The starting design, a 112-residue nanobody, sat against a VOC family protein from a Candidatus Bathyarchaeota archaeon, making most of its contacts through CDR2 and the neighbouring framework. Every structure and outcome here was predicted by a model, and no binding was measured.

Target: MMKGIEGMITFTYYYDIEKAAEFYRETLEFEEVLSKDWVKIYKLGQDSHIGLVDAKMGHLKPASEKPVMLSVYVEDVYAVHKMLDEKGVKTNHPPQSSGDLDMKGFLLEDTEGYVIEFLTFYTKPYGE

Starting nanobody: EVQLVESGGGLVQAGGSLRLSCVASGIPLLSSMLAWYRQPPGNERDWVATIFRGRIYYADSVKGRFTVSRDNAKNTLYLQMNSLEPEDTATYYCWDYGNKIWGQGTLVTVSS

Modelled complex:
């Protein structure tokens, strides 16, 4: 087993980083822990982060096809859905179960088409 | 120019089955978040199902009776509707969340 892991940052790449940052900071209300002209980093829970990167400043460019889903598990997906609904965010549906996992979730897209899933596990599939 | 075209609607007796198609052009279905909605006569559109890659969500009212699938070679999204009830009578729409585009709809009528 690898030891000494302290967390993870997932980087996503944007043509308009300021619009994306506004969405993550103001609409999703994620905690911004770093802001520079080329990168914005948001804390997710204790040891996870998402970083938004300006595509003009790097070698990776946003593709129209984004083969990822950003799954954010939260204590109360209904409360999160209500907050977003009251802000006028178009989610695709109210929280619902999917597959055979004991969970409720919903999907949305960020400003440049990255799919975000918010969900609550009622029985965690990955340990206790 | 993204277009979604639904077809396969019609009249069916309660308990019957029907398969709807949504042919997409201008977008690849594999990478798109797509949904089925329905609008009962005189009512607002109701969400039916959403698919993004391997994640599929269904409304409680249709879960177990309706199945979403796709054929990437034909760039077509399907809605298989089984055990149809009169309450399923509606115009069914395909929705592309990313481009915010509706299809023109296909009418499903379920008779007693």
């Amino acid at each position: 087993m690898m030891k000494g892991i302290e967390g993870m940052i997932t980087f996503t790449y944007y043509y308009d980083i300021e619009k994306a940052a506004e969405f993550y900071r103001e609409t999703l209300e994620f905690e911004e822990v770093l802001s520079k002209d080329w990168v914005k980093i948001y804390k997710l829970g204790q040891d996870s982060h998402i970083g938004l990167v300006d595509a003009k400043m790097g070698h990776l460019k946003p593709a129209s096809e984004k083969p990822v889903m950003l799954s954010v598990y939260v204590e109360d997906v209904y409360a999160v859905h209500k907050m977003l609904d009251e802000k006028g965010v178009k989610t695709n549906h109210p929280p619902q179960s999917s597959g055979d996992l004991d969970m409720k979730g919903f999907l949305l897209e960020d400003t440049e088409g990255y799919v975000i899933e918010f969900l609550t596990f009622y029985t965690k599939p990955y340990g206790e | 120019e993204v277009q979604l075209v639904e077809s396969g609607g019609g009249l069916v007796q309660a308990g019957g089955s029907l398969r709807l198609s949504c042919v997409a052009s201008g977008i690849p279905l594999l990478s798109s978040m797509l949904a089925w909605y329905r609008q009962p006569p005189g009512n607002e559109r109701d969400w039916v199902a959403t698919i993004f890659r391997g994640r599929i969500y269904y409304a409680d009212s249709v879960k177990g009776r309706f199945t979403v699938s796709r054929d990437n070679a034909k760039n077509t999204l399907y809605l298989q509707m089984n055990s149809l009830e009169p309450e399923d009578t509606a115009t069914y729409y395909c929705w592309d969340y990313g481009n915010k585009i509706w299809g023109q709809g296909t009418l499903v009528t379920v008779s007693s």

With both chains numbered sequentially, not by an antibody scheme, the binder's F52 and Y57 lay against the target's strands and adjoining loops, while R53 and R55 formed salt bridges with target E65 and E117. Framework residues Y37 and W47 met the target loop carrying N92, H93 and Q96.

The first mutant, R55K+Y97P, replaced the CDR2 arginine paired with target E117 and a CDR3 tyrosine resting on target N92. In this variant, predicted binding was weaker than in the starting design. The nanobody shifted pose, with K55 finding no lasting partner and P97 lying against target K90. Lysine keeps the charge but may not reproduce arginine's geometry, and proline may have constrained the loop.

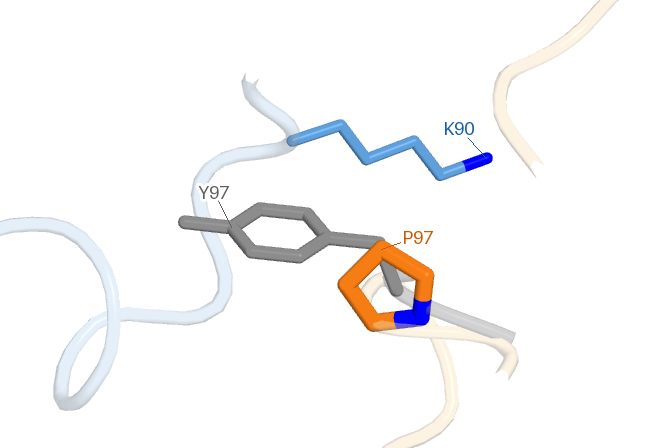
Y97P beside target K90, with the old side chain gray, the new one orange and target residues blue. Dashes in these pictures mark polar contacts in a single prediction; the text counts only contacts that most of the models share.

M33E+I56T changed a CDR1 methionine touching target L107 and E109, and a CDR2 isoleucine whose backbone hydrogen-bonded to target S98. The pair greatly weakened predicted affinity, and no reliable pose emerged. A carboxylate beside target E109 could be repulsive, though I56T may have contributed.

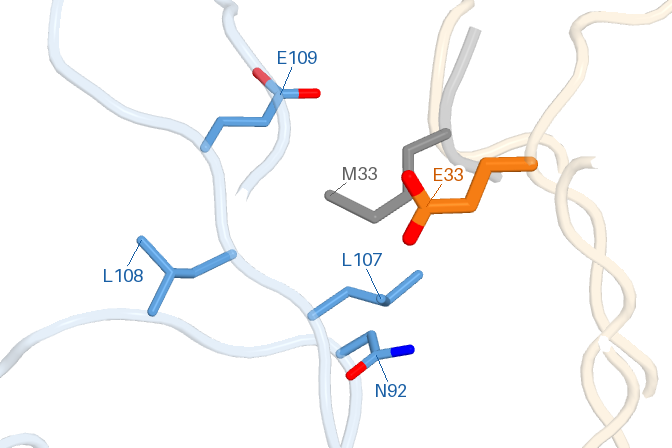
M33E with target N92, L107, L108 and E109.

In L30S+Y57F, the leucine had no persistent contact, whereas the tyrosine lay across target H93, Q96 to S98, M103, G105 and L107 and hydrogen-bonded to E117. Introducing both sharply lowered modelled affinity, leaving the placement uncertain. Phenylalanine lacks the hydroxyl for that bond, but this mutant could not separate the two substitutions.

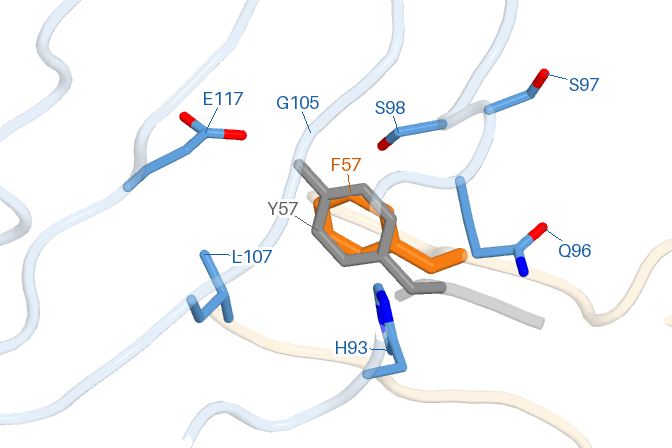
Y57F with target H93, Q96 to S98, G105, L107 and E117.

F52Q, on its own, replaced the ring packed against target M69 and V115. Predicted binding was far weaker than in the running best, with no dependable pose. A flexible, polar amide is probably a poor cover for these hydrophobic side chains.

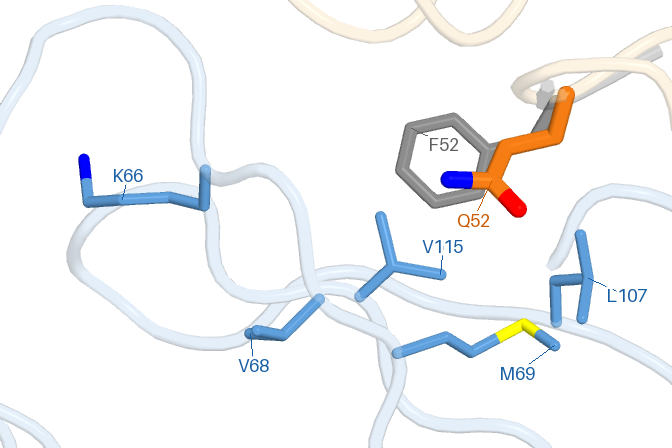
F52Q with target K66, V68, M69, L107 and V115.

Y57M+Y97G removed two tyrosines, one bonded to target E117 and the other resting on target N92. This cut computed affinity heavily, and the model could not place the binder with confidence. Neither replacement offers a ring or a hydroxyl, so either loss could have mattered.

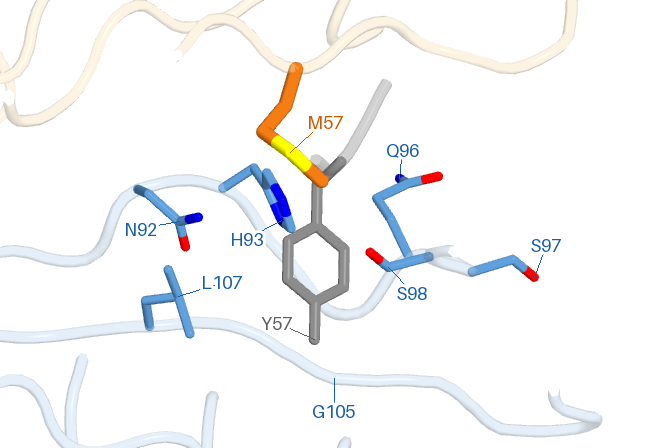
Y57M with target N92, H93, Q96 to S98, G105 and L107.

Y57L+G98D changed the same CDR2 tyrosine along with a CDR3 glycine that only grazed target E109. Expected affinity fell steeply, again without a trustworthy pose. Leucine cannot hydrogen-bond to target E117, and the aspartate may have brought a like charge close to E109.

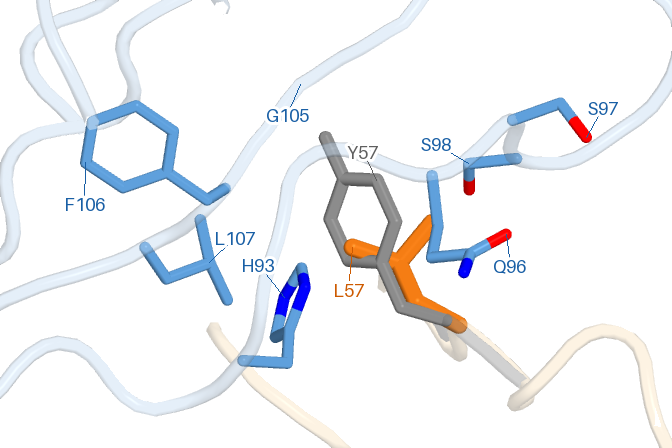
Y57L with target H93, Q96 to S98 and G105 to L107.

S31A+G98R altered that glycine and a CDR1 serine touching target E65. Predicted binding was stronger, and this became the running best. A31 still touched E65, while R98 formed a salt bridge with target E109 and hydrogen bonds to the backbone of target S64 and G113. Elsewhere, binder R55 gained target M69 and binder M33 left E109. The arginine's reach and charge offer the likeliest explanation, although it was not tested alone.

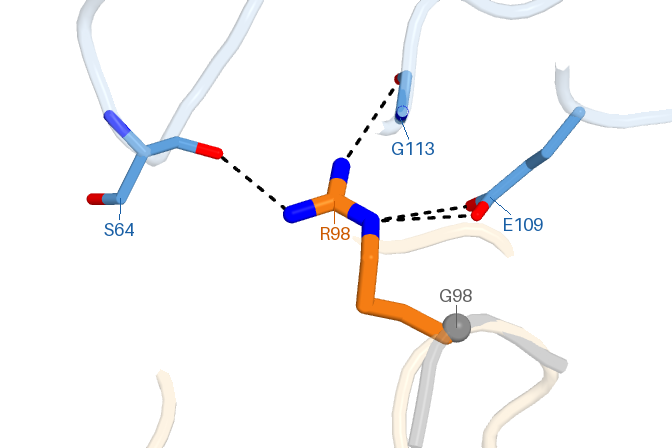
G98R with target S64, E109 and G113.

Y57F was then made by itself, removing only the hydroxyl bonded to target E117. It greatly weakened predicted affinity. The ring now touched only target N92 and H93, and the binder's A31 and M33 lost contacts too. The hydroxyl thus appeared to hold the ring in place, and perhaps the surrounding interface with it.

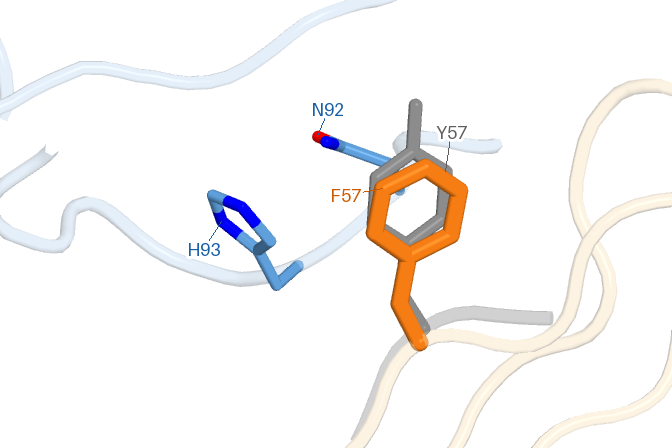
Y57F with target N92 and H93.

P28T+L29I+M33Q changed two CDR1 residues with no regular contacts and the methionine, now lying on target L107, L108 and V115. Together they raised modelled affinity and were carried forward. T28 hydrogen-bonded to target E65, I29 stayed out of contact, and Q33 kept L107 while hydrogen-bonding to target E109. Neutral donors plausibly suit this acidic edge, and an amide can donate to E109 where the earlier glutamate could not.

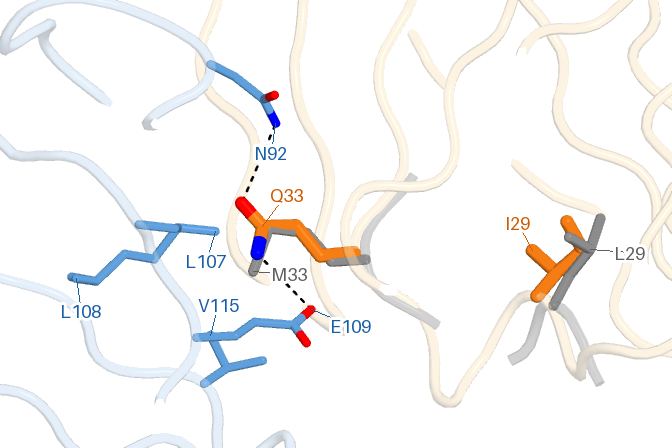
M33Q and L29I with target N92, L107 to E109 and V115.

By this stage, binder Y97 hydrogen-bonded to the backbone of target K90 and packed on K90, L108 and E109, while binder R98 rested on target G113. With Y97K+R98I, predicted binding was much weaker than in the running best. K97 kept the backbone bond and formed a salt bridge with E109, which I98 also touched. The new ion pair apparently could not make up for losing the ring, the arginine or both.

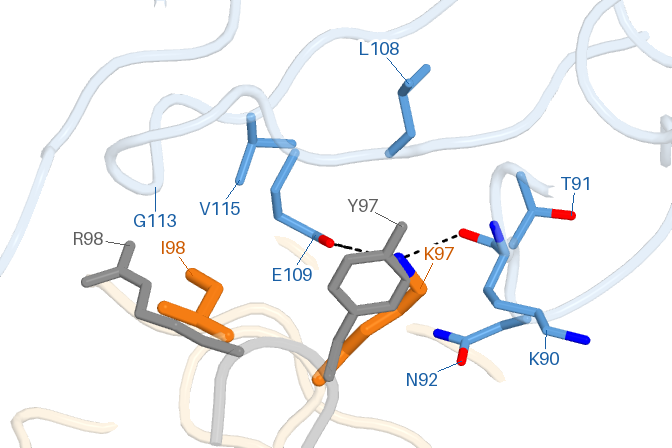
Y97K and R98I with target K90 to N92, L108, E109, G113 and V115.

F52V+R55G shortened the phenylalanine on target M69 and V115 and removed the arginine side chain touching target M69 and E117. Computed affinity dropped a long way, and no convincing pose was found. Valine probably covers too little of the hydrophobic patch, and glycine cannot form a salt bridge.

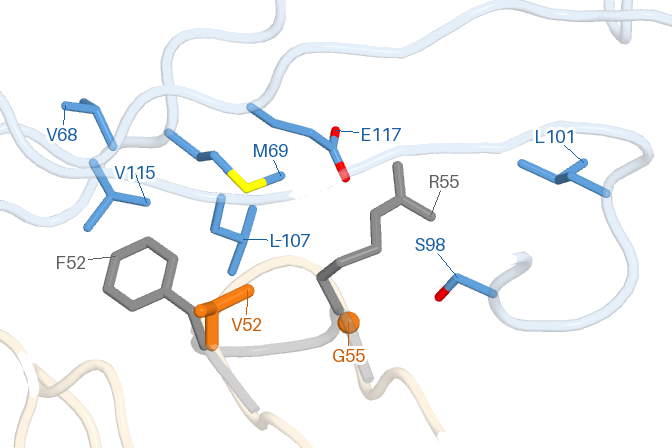
F52V and R55G with target V68, M69, S98, L101, L107, V115 and E117.

I56G+Y57H+A59L changed the CDR2 residues bonded to target S98 and E117, plus an alanine with no lasting contact. These markedly lowered predicted affinity. In a different pose, G56 lost its partner, H57 hydrogen-bonded to target N92, and L59 just brushed target Q96. Histidine may be too short to stand in for tyrosine, and glycine may have loosened the backbone.

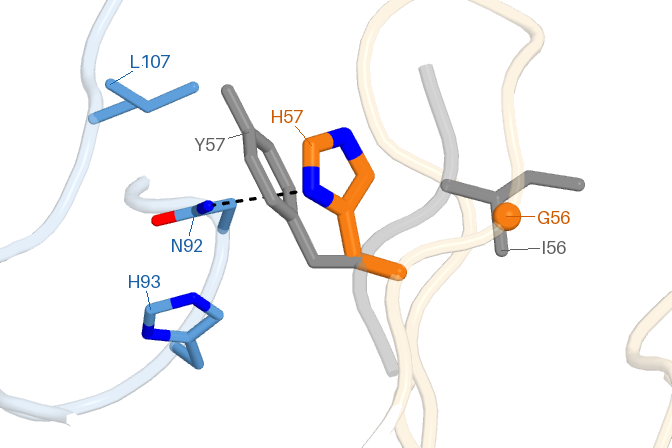
Y57H and I56G with target N92, H93 and L107.

F52Y+W95S added a hydroxyl to the ring on target M69 and V115 and shrank a CDR3 tryptophan that scarcely reached target N92. Predicted binding was stronger than in the running best, and both were kept. Y52 preserved the packing and added hydrogen bonds to the backbone of target K66 and V68, while binder R53 also bonded to the K66 backbone. S95 remained marginal, so the tyrosine is the likelier contributor, though the pair was never separated.

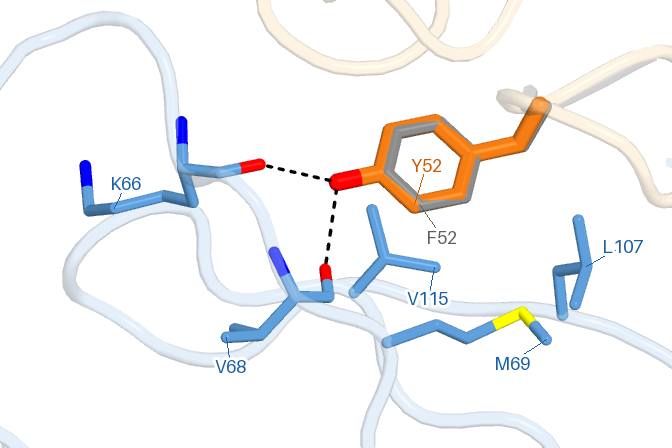
F52Y with target K66, V68, M69, L107 and V115.

I56M+Y57I+Y97D replaced residues hydrogen-bonded to target S98, E117 and K90, respectively. The combination severely weakened expected affinity and left the pose unresolved. Position 57 again lacked its hydroxyl, and the aspartate may have been repelled by target E109.

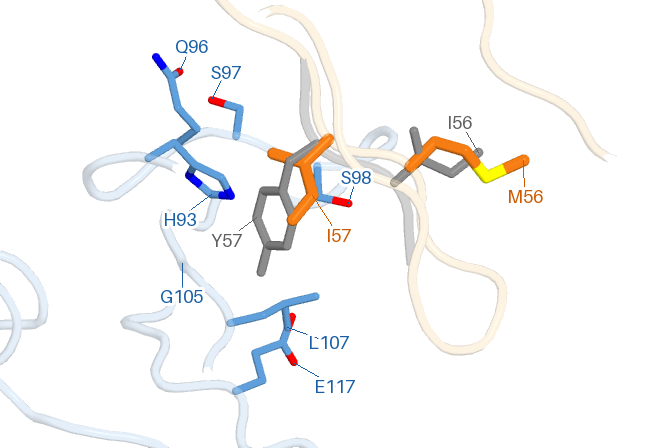
Y57I and I56M with target H93, Q96 to S98, G105, L107 and E117.

R53S removed the CDR2 arginine bonded to the backbone of target K66. It raised predicted affinity, giving a new running best. S53 made no persistent contact and binder R55 lost its packing on target M69, so the contacts did not explain the gain.

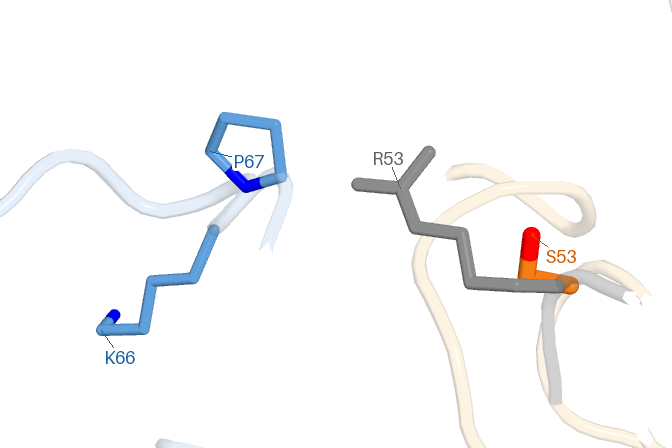
R53S with target K66 and P67.

I56K+Y57F revisited the neighbours bonded to target S98 and E117. Modelled binding was far weaker than in the running best. K56 kept its backbone bond and F57 most of the packing, but F57 lost target M103 and the E117 hydrogen bond, and binder R98 left target G113. This again suggested that the ring alone was insufficient, although the lysine may have added to the cost.

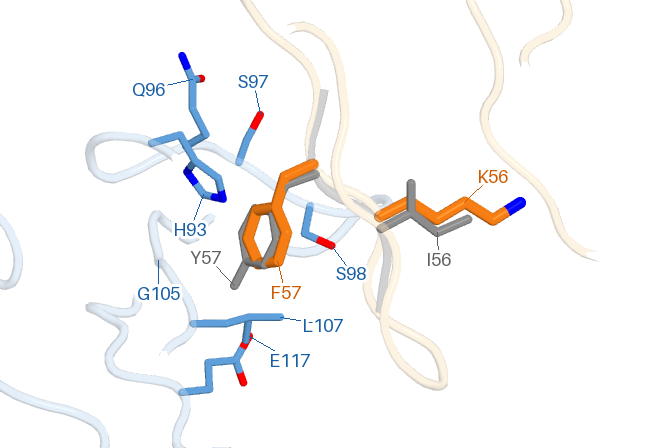
Y57F and I56K with target H93, Q96 to S98, G105, L107 and E117.

A35I+Y97F enlarged an alanine that grazed target N92 and took the hydroxyl from the tyrosine bonded to the backbone of target K90. Predicted affinity weakened. Both new side chains packed on N92, but the K90 bond disappeared and binder Y37 lost its hold on N92. The isoleucine may have crowded Y37, and the extra packing apparently did not repay the lost hydrogen bonds.

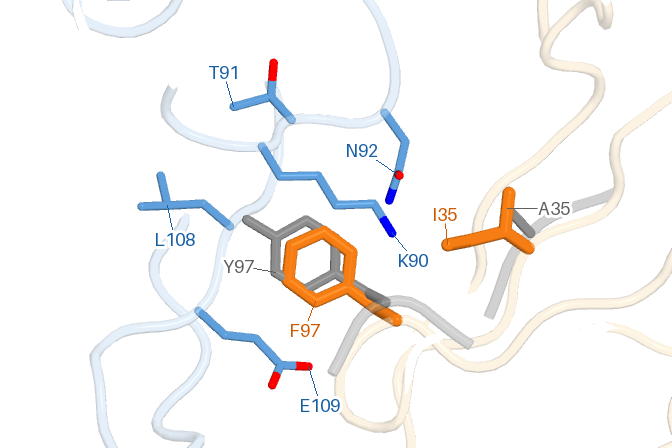
Y97F and A35I with target K90 to N92, L108 and E109.

The best design overall therefore carried P28T+L29I+S31A+M33Q+F52Y+R53S+W95S+G98R. It had a confidently modelled interface and was predicted to bind far better than the start.

Final nanobody: EVQLVESGGGLVQAGGSLRLSCVASGITILASQLAWYRQPPGNERDWVATIYSGRIYYADSVKGRFTVSRDNAKNTLYLQMNSLEPEDTATYYCSDYRNKIWGQGTLVTVSS

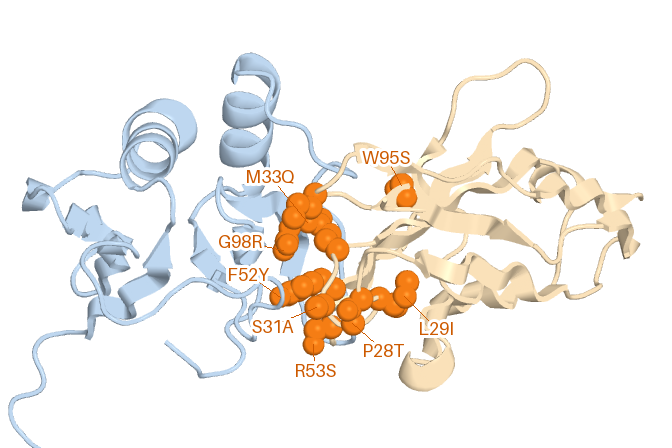
The final complex, with the target pale blue, the binder pale orange and the substituted side chains as orange spheres.

Against this target, the predictions favor aromatic side chains that both pack and hydrogen-bond. The clearest case is binder Y57, lying across target H93, Q96 to S98 and L107 with its hydroxyl on E117, since every mutant that replaced it fared far worse. Position 52 needs a ring over target M69 and V115, preferably a tyrosine that also reaches the nearby backbone. Y97 appears to play a similar part at target K90, though it was only ever changed alongside other residues.

Around these rings, the predictions favor donors and positive charge facing the target's glutamates: binder T28 at E65, Q33 and R98 at E109, and R55 at E117. Positive charge is not wanted everywhere, since serine outdid arginine at position 53. The binder's Y37 and W47 should stay against the target's N92 loop, and the backbone of I56 against target S98. On the less certain evidence of combined substitutions, the things to avoid are acidic residues near target E109, added bulk at binder position 35, and shorter side chains at 55.